# Side-chain swaps in a minibinder against TsaE

The target is the tRNA threonylcarbamoyladenosine biosynthesis protein TsaE from the Parcubacteria group.

Target sequence: MQTTTHSLEEFSSEARRIASGLKASPDHATIVALSGDLGAGKTTFVQQVAAYFGIPESVTSPTFVIEKVYQLPNVGHPMSYTGLKLLIHIDAYRLKSSHDLKILGWPELIAEPSNLILIEWPERVAEAIPPQAIRISIEHIDAETRGITIVQ

Starting binder: NDYDYDVEEVAELLKKIVSLIKKFSRKMLDDDTDYDELEKAKKEVMDAIDELYDIIGNSDDLRDQMEKDGYSSDEINYITHLFQRVIKRRRRR

Predicted structure:
């Protein structure tokens, strides 16, 4: 399924629509694998998903850690019914292989049903990405135009 | 944990934990990574988090102290996440 967006507003709206379908599974984390060239909008997509779930702080590039962890609001918030408690943002661009993810505790992360994991550059760690992951490709078409493809 | 905890001891341990996390992160991104060395660096982080749990015992108090001590949101979120992993592992066995 492919959607073309012609502005940041349309891009943000599509990202939030996709986020609205994200719910905890009973057996494993919810994983969104984001592909696309540098500057295509992967981090902006993460920011919009985070905003949908009510994360108050701005999502930024890692400065301290390789993976960023955000707590989802849980008390009195409408999104608490999704079953998701943490958003974990991983940028795999500089990782060398799926073994790096294992050292970060990847098996533990993907086994936790309340985790929402957004991973950029999944091709760097391809064998670690489970088949149930939601795969999204973001294509830069021009300055304001993006193609968003949901593969799974 | 006791009816109180040593705030100064936690503060010093937190400084050590941040330093160990930075060391681990640098090793993770180093092209010449020895995986045995990287696993050792990760273990040092998790052992220090485990020691932190023995002293403070719960995530809410940890977050409150880190906020008062001036840690960034990134530092607080990551360290409390690792803390929760220690809690979960101990409750399993």
């Amino acid at each position: 399924m492919q959607t073309t967006t012609h502005s940041l507003e349309e891009f943000s709206s599509e990202a939030r629509r996709i986020a609205s379908g994200l719910k905890a599974s009973p057996d494993h984390a919810t994983i969104v694998a984001l592909s696309g060239d540098l500057g295509a909008g992967k981090t902006t997509f993460v920011q919009q998903v985070a905003a949908y779930f009510g994360i108050p702080e701005s999502v930024t590039s890692p400065t301290f850690v390789i993976e960023k962890v955000y707590q989802l609001p849980n008390v009195g918030h409408p999104m608490s019914y999704t079953g998701l408690k943490l958003l974990i943002h991983i940028d795999a661009y500089r990782l060398k292989s799926s073994h790096d993810l294992k050292i970060l505790g990847w098996p533990e992360l993907i086994a936790e049903p309340s985790n929402l994991i957004l991973i950029e550059w999944p091709e760097r760690v391809a064998e670690a990405i489970p088949p149930q992951a939601i795969r999204i490709s973001i294509e830069h078409i021009d300055a304001e135009t993006r193609g968003i493809t949901i593969v799974q | 944990n006791d009816y109180d905890y040593d705030v100064e001891e936690v503060a010093e341990l937190l400084k050590k934990i941040v330093s160990l996390i930075k060391k681990f992160s640098r090793k993770m991104l180093d092209d010449d990574t020895d995986y045995d060395e990287l696993e050792k660096a990760k273990k040092e982080v998790m052992d220090a988090i485990d020691e932190l749990y023995d002293i403070i015992g719960n995530s809410d108090d940890l977050r409150d102290q880190m906020e008062k001590d001036g840690y960034s949101s990134d530092e607080i979120n990551y360290i409390t996440h690792l803390f929760q992993r220690v809690i979960k592992r101990r409750r399993r066995r």

All structures and binding effects here are computed, not measured, and may be mistaken.

## The Asp100–Leu104 helix and Phe64 loop of the target

Variant 1 applies F24H/Y35F to the starting binder, the first parent. Binder Phe24 rests on target Ile103 and Leu104, while Tyr35 hydrogen-bonds to target Ser97 and Asp100. The pair is predicted to impair binding. No reliable complex emerges, so a cost from burying polar histidine or removing the tyrosine hydroxyl remains conjecture.

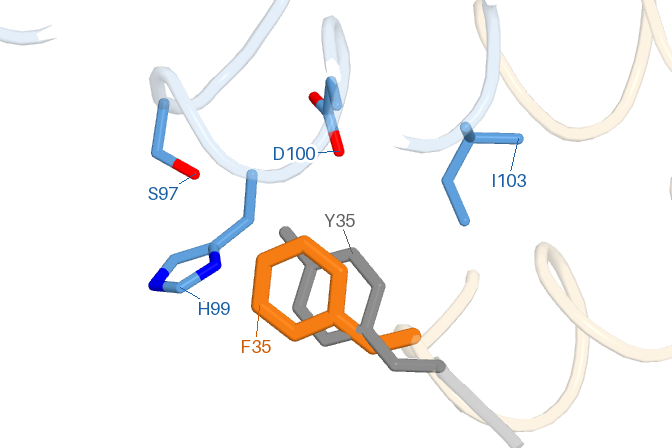
Y35F beside target Ser97, His99, Asp100 and Ile103, with the old side chain gray, the new one orange and target residues blue. Only one of the repeated predictions is pictured each time, with dashes for its possible hydrogen bonds; a bond that most other predictions lack is treated as absent in the text.

Variant 2 is M28L/D74E. Binder Met28 lies among target Ile66, Leu95, Asp100, Ile103 and Leu104, and Asp74 forms a salt bridge with target Lys68. This variant is predicted to bind better and becomes the parent. Leu28 stays in the pocket but releases Ile66 and Ile103. Glu74 trades the salt bridge for hydrogen bonds to target Thr63 and the Phe64 backbone. Its longer reach may help, though either swap could be responsible.

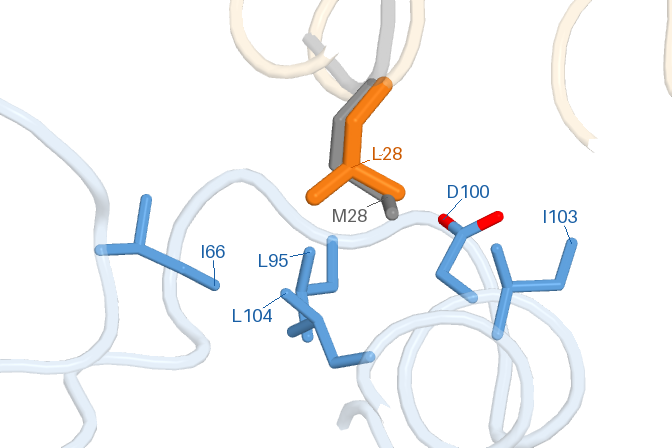
M28L among target Ile66, Leu95, Asp100, Ile103 and Leu104.

In variant 3, I21L/K22Q/Y35V, binder Ile21 and Lys22 start against target Phe64, and Tyr35 against target His99 and Asp100. The swaps are predicted to diminish binding sharply. Leu21 still meets Phe64, but Gln22 has no lasting partner and Val35 cannot hydrogen-bond to Asp100. Both losses plausibly contribute.

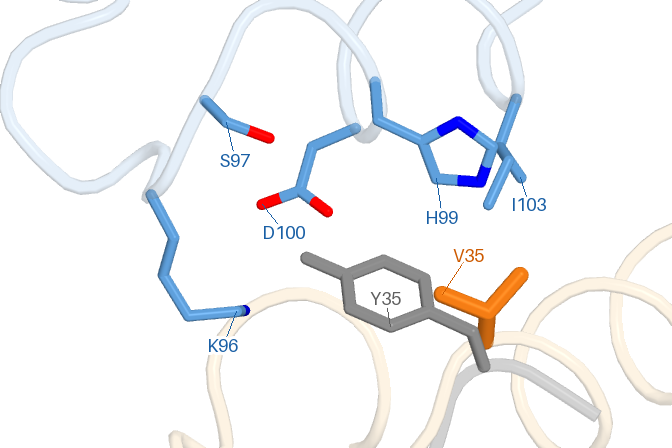
Y35V near target His99, Asp100 and Ile103.

Variant 4, I21R/Y35W/R85H/R89K, again replaces Ile21 and Tyr35, along with binder Arg85, which grazes the target around Glu67, and Arg89, paired with target Glu108. It is predicted to bind much worse. Trp35 keeps a hydrogen bond to Asp100 and His85 meets Glu108, but Lys89 loses the salt bridge. Arg21 turns to the Glu67 backbone, and binder positions 18, 21 and 22 all leave Phe64, suggesting that this ring needs nonpolar cover.

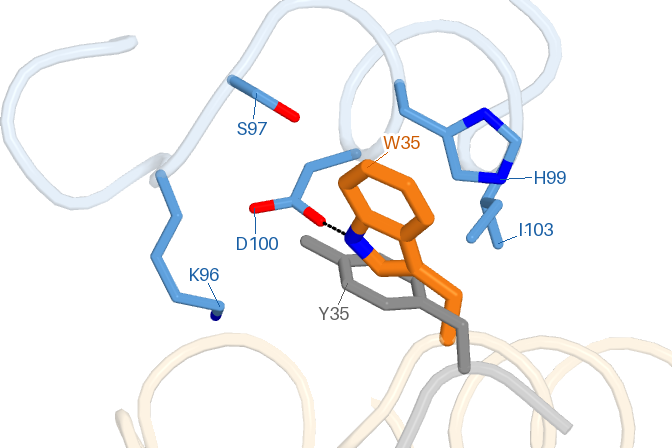
Y35W near target His99, Asp100 and Ile103.

Variant 5 is V18W/T33D. Binder Val18 touches target Phe64, and Thr33 hydrogen-bonds to target Lys96. These swaps are predicted to impair binding. Asp33 only brushes Lys96 despite their opposite charges. Trp18 stays on Phe64, but binder Glu74 loses its hold there, perhaps through crowding.

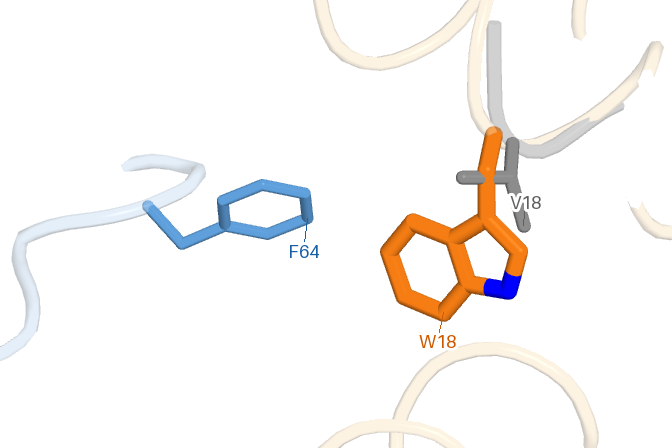
V18W beside target Phe64.

Variant 6, K22F/L28I/K88P, alters binder Lys22 on target Phe64, Leu28 in the pocket by target Leu104, and Lys88, salt-bridged to target Glu112. It is predicted to bind far worse, and no dependable pose is found. Proline may disrupt binder helix 4 while also removing a charge pair, but the swaps cannot be separated.

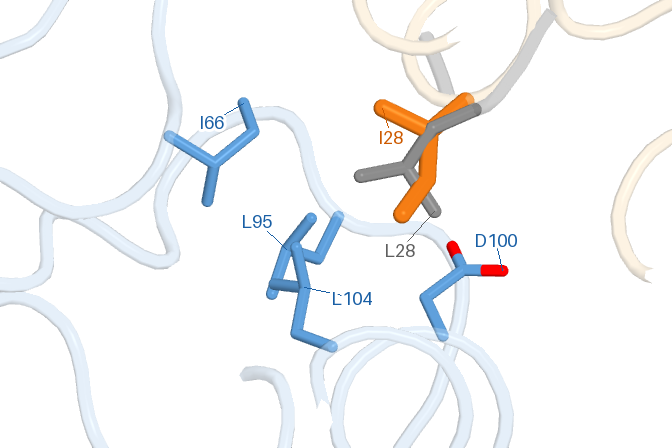
L28I among target Ile66, Leu95, Asp100 and Leu104.

## The target's Thr63–Gln71 segment and its neighbors

Variant 7 is L29V/E74I/E75A/R89K. Binder Leu29 contacts target Ile66 and Arg94, Glu74 and Glu75 engage the Phe64 loop, and Arg89 pairs with target Glu108. The set is predicted to diminish binding. Ala75 retains Phe64, but Val29 loses Ile66 and Lys89 scarcely reaches Glu108. Ile74 leans on target Thr63 and Tyr70, and its inability to hydrogen-bond to the loop is one likely cost.

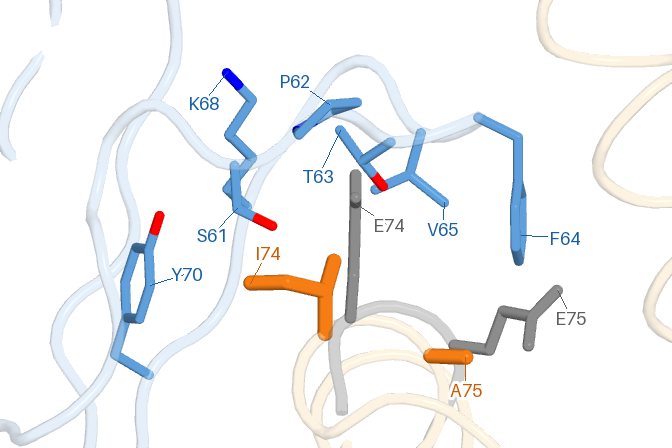
E74I/E75A near target Thr63, Phe64, Lys68 and Tyr70.

Variant 8, V18M/T33W/R63Q/R85W, replaces binder Val18 on target Phe64, Thr33 and Arg63, hydrogen-bonded to target Lys96 and Gln71 respectively, and the loosely engaged Arg85. The combination is predicted to impair binding severely. Without a trustworthy complex, there are no contacts to explain why.

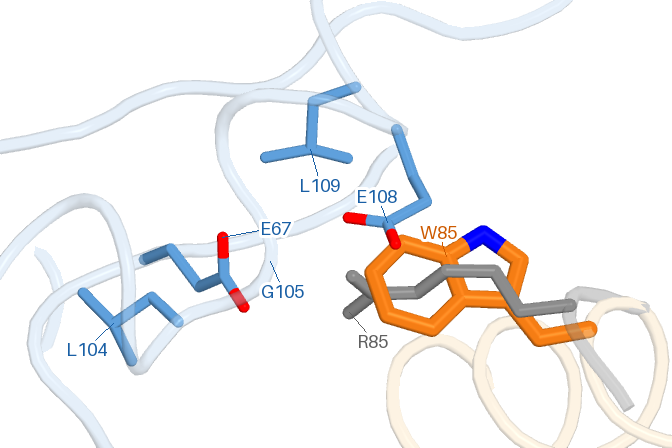
R85W near target Glu67, Leu104, Glu108 and Leu109.

Variant 9 is A11S/L38V/E75Q/R93Q. Binder Leu38 touches target Ile103 and Glu75 touches target Phe64, while Ala11 and Arg93 have no stable partners. The swaps are predicted to boost binding and are carried forward. Val38 and Gln75 keep the same neighbors. Elsewhere, binder Leu28 shifts from Leu95 to Ile103, and Arg85 gains a salt bridge with target Glu67. The benefit may come from this indirect repacking.

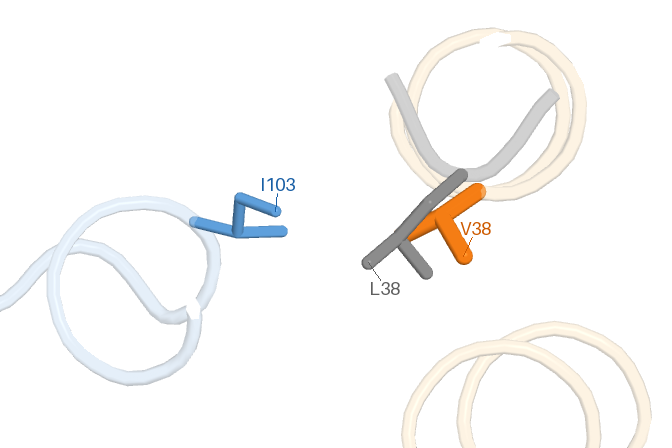
L38V beside target Ile103.

In variant 10, K22M/R63T/Y78F, binder Lys22 starts on target Phe64, Arg63 bonds to target Gln71, and Tyr78 spans target Phe64, Val65 and Glu67. The variant is predicted to bind worse. Met22 and Phe78 preserve the packing, leaving the Gln71 hydrogen bond, which the short Thr63 cannot supply, as the most visible suspect.

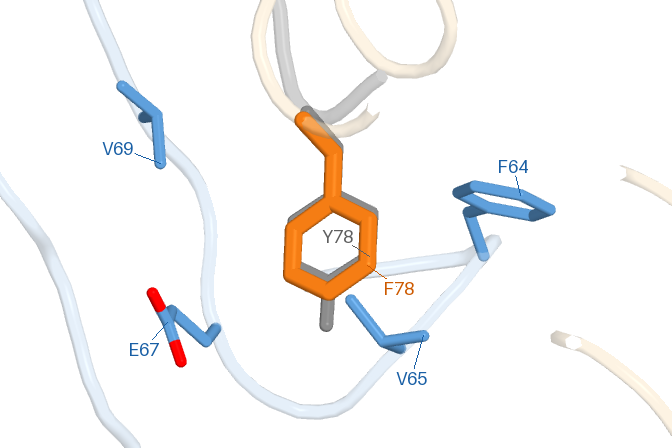
Y78F beside target Phe64, Val65, Glu67 and Val69.

Variant 11 is V7S/I17T/S25Q. Binder Val7 and Ile17 make no persistent target contact, and Ser25 just skims target Phe64 and Val65. The trio is predicted to improve binding and becomes the parent. Gln25 lies against Val65 and hydrogen-bonds to the target Ile66 backbone, while binder Glu74 shifts a backbone bond from Thr63 to Val65. The longer amide probably fills a gap, although Ser7 and Thr17, still unengaged, could act through the fold.

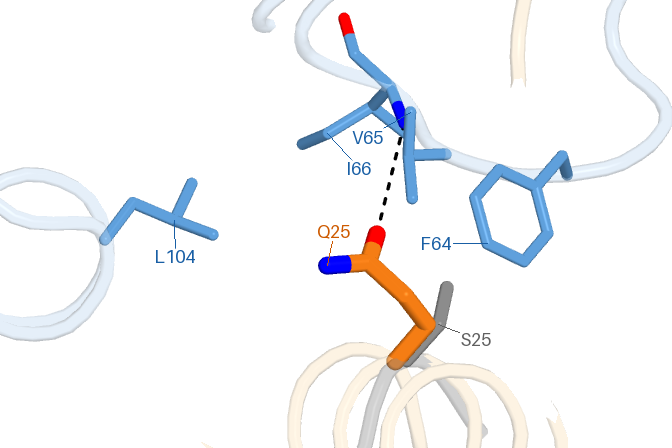
S25Q near target Phe64, Val65, Ile66 and Leu104.

Variant 12, K22L/Q25K/L29D/K88H, changes that Gln25 together with binder Lys22 on target Phe64, Leu29 on target Ile66 and Arg94, and Lys88, paired with target Glu112. It is predicted to diminish binding greatly. Leu22 and Lys25 still pack against the loop, but the Ile66 hydrogen bond and Glu112 salt bridge disappear. Asp29 hardly meets Ile66, probably a poor neighbor for a charge.

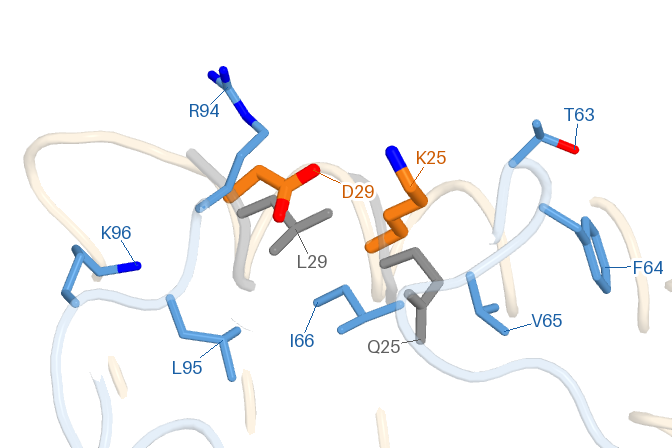
Q25K/L29D near target Phe64, Val65, Ile66, Arg94 and Lys96.

Variant 13 is Q25S/L28F/E74D/H81F. Binder Gln25 and Glu74 bond to the target loop's backbone, Leu28 occupies its pocket, and His81 hydrogen-bonds to target Glu67. This design is predicted to bind much worse. Phe28 and Phe81 each touch more hydrophobic residues, and Asp74 finds target Ser61 and Lys68. These gains apparently cannot offset the lost bonds to the Phe64–Ile66 backbone and Glu67.

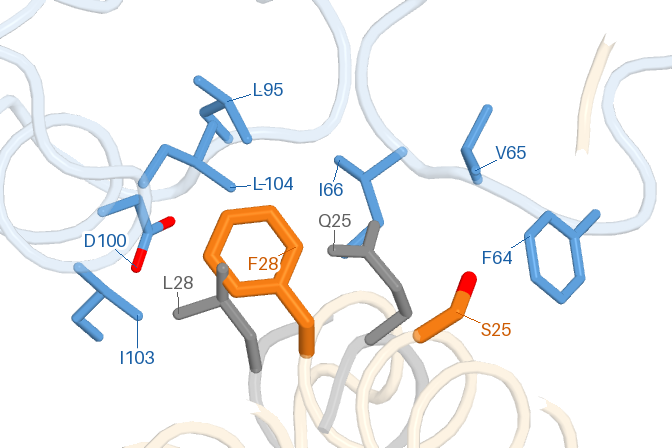
L28F/Q25S near target Phe64, Val65, Ile66, Leu95, Ile103 and Leu104.

Variant 14, N77W/K88H, replaces binder Asn77, which hydrogen-bonds to the target Val69 backbone, and Lys88, the partner of target Glu112. The pair is predicted to impair binding strongly. Both polar links vanish. Trp77 reaches target Val69, Leu86 and Leu109, but binder Val18 and Lys22 leave Phe64 and Gln25 loses its backbone bond, suggesting that the bulky ring shifts the binder.

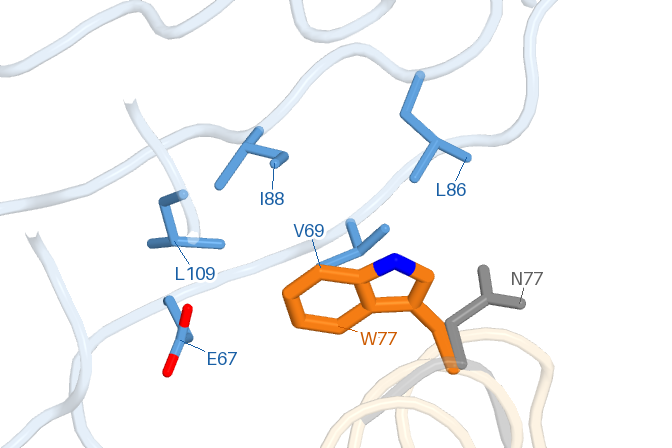
N77W near target Val69, Leu86 and Leu109, with the old binder laid onto the new pose.

Variant 15 is I21V/D50S. Binder Ile21 sits on target Phe64, and Asp50 has no regular target contact. Binding is predicted to stay about the same, so the parent is retained. Val21 still touches Phe64, Ser50 remains unengaged, and binder Arg89 pairs with target Glu108. A slightly smaller hydrophobic residue seems sufficient at position 21.

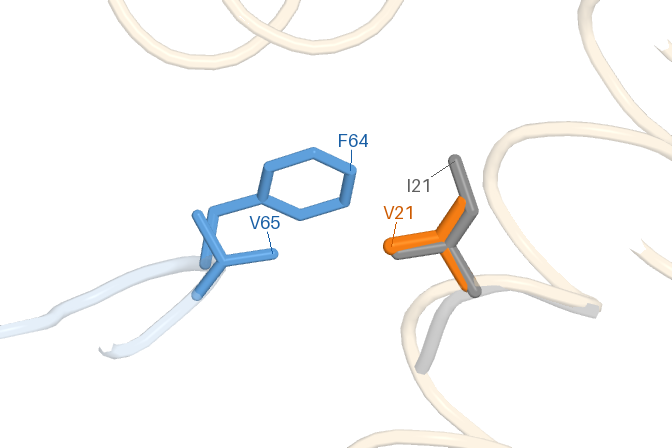
I21V beside target Phe64 and Val65.

## The whole interface

Variant 11 is the best design, combining the swaps of variants 2, 9 and 11. It is predicted to bind far better than the start, with a confidently modelled interface.

Final binder: NDYDYDSEEVSELLKKTVSLIKKFQRKLLDDDTDYDEVEKAKKEVMDAIDELYDIIGNSDDLRDQMEKDGYSSEQINYITHLFQRVIKRRRRQ

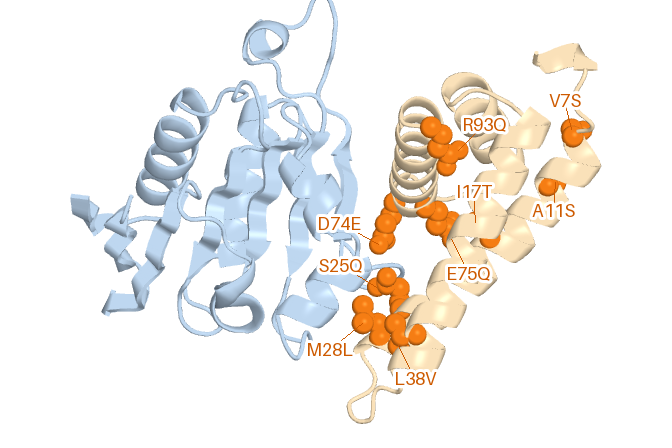
The final complex, with the target pale blue, the binder pale orange and side chains that differ from the start as orange spheres.

The predictions favor close packing around two hydrophobic sites, though every variant combines swaps and individual preferences are inferred. Target Phe64 is covered by compact aliphatic residues at binder positions 18 and 21, supported by Lys22, Gln75 and Tyr78. Target Ile103 and Leu104 are served by Phe24, Leu28, Val38 and Lys42, with Leu29 nearby on target Ile66.

Polar side chains of suitable length are favored along the exposed target backbone: Gln25 for Ile66, Glu74 for Phe64 and Val65, and Asn77 for Val69. Binder Thr33, Tyr35, Arg63 and His81 hydrogen-bond to target Lys96, Asp100, Gln71 and Glu67 respectively, while the positive Arg85 and Lys88 pair with target Glu67 and Glu112.

The predictions disfavor variants that put charge at binder positions 21 or 29, shorten the side chains bonded to the target backbone, remove Lys88, or introduce tryptophan at the interface. Extra hydrophobic contact is not predicted to pay when these polar links are lost.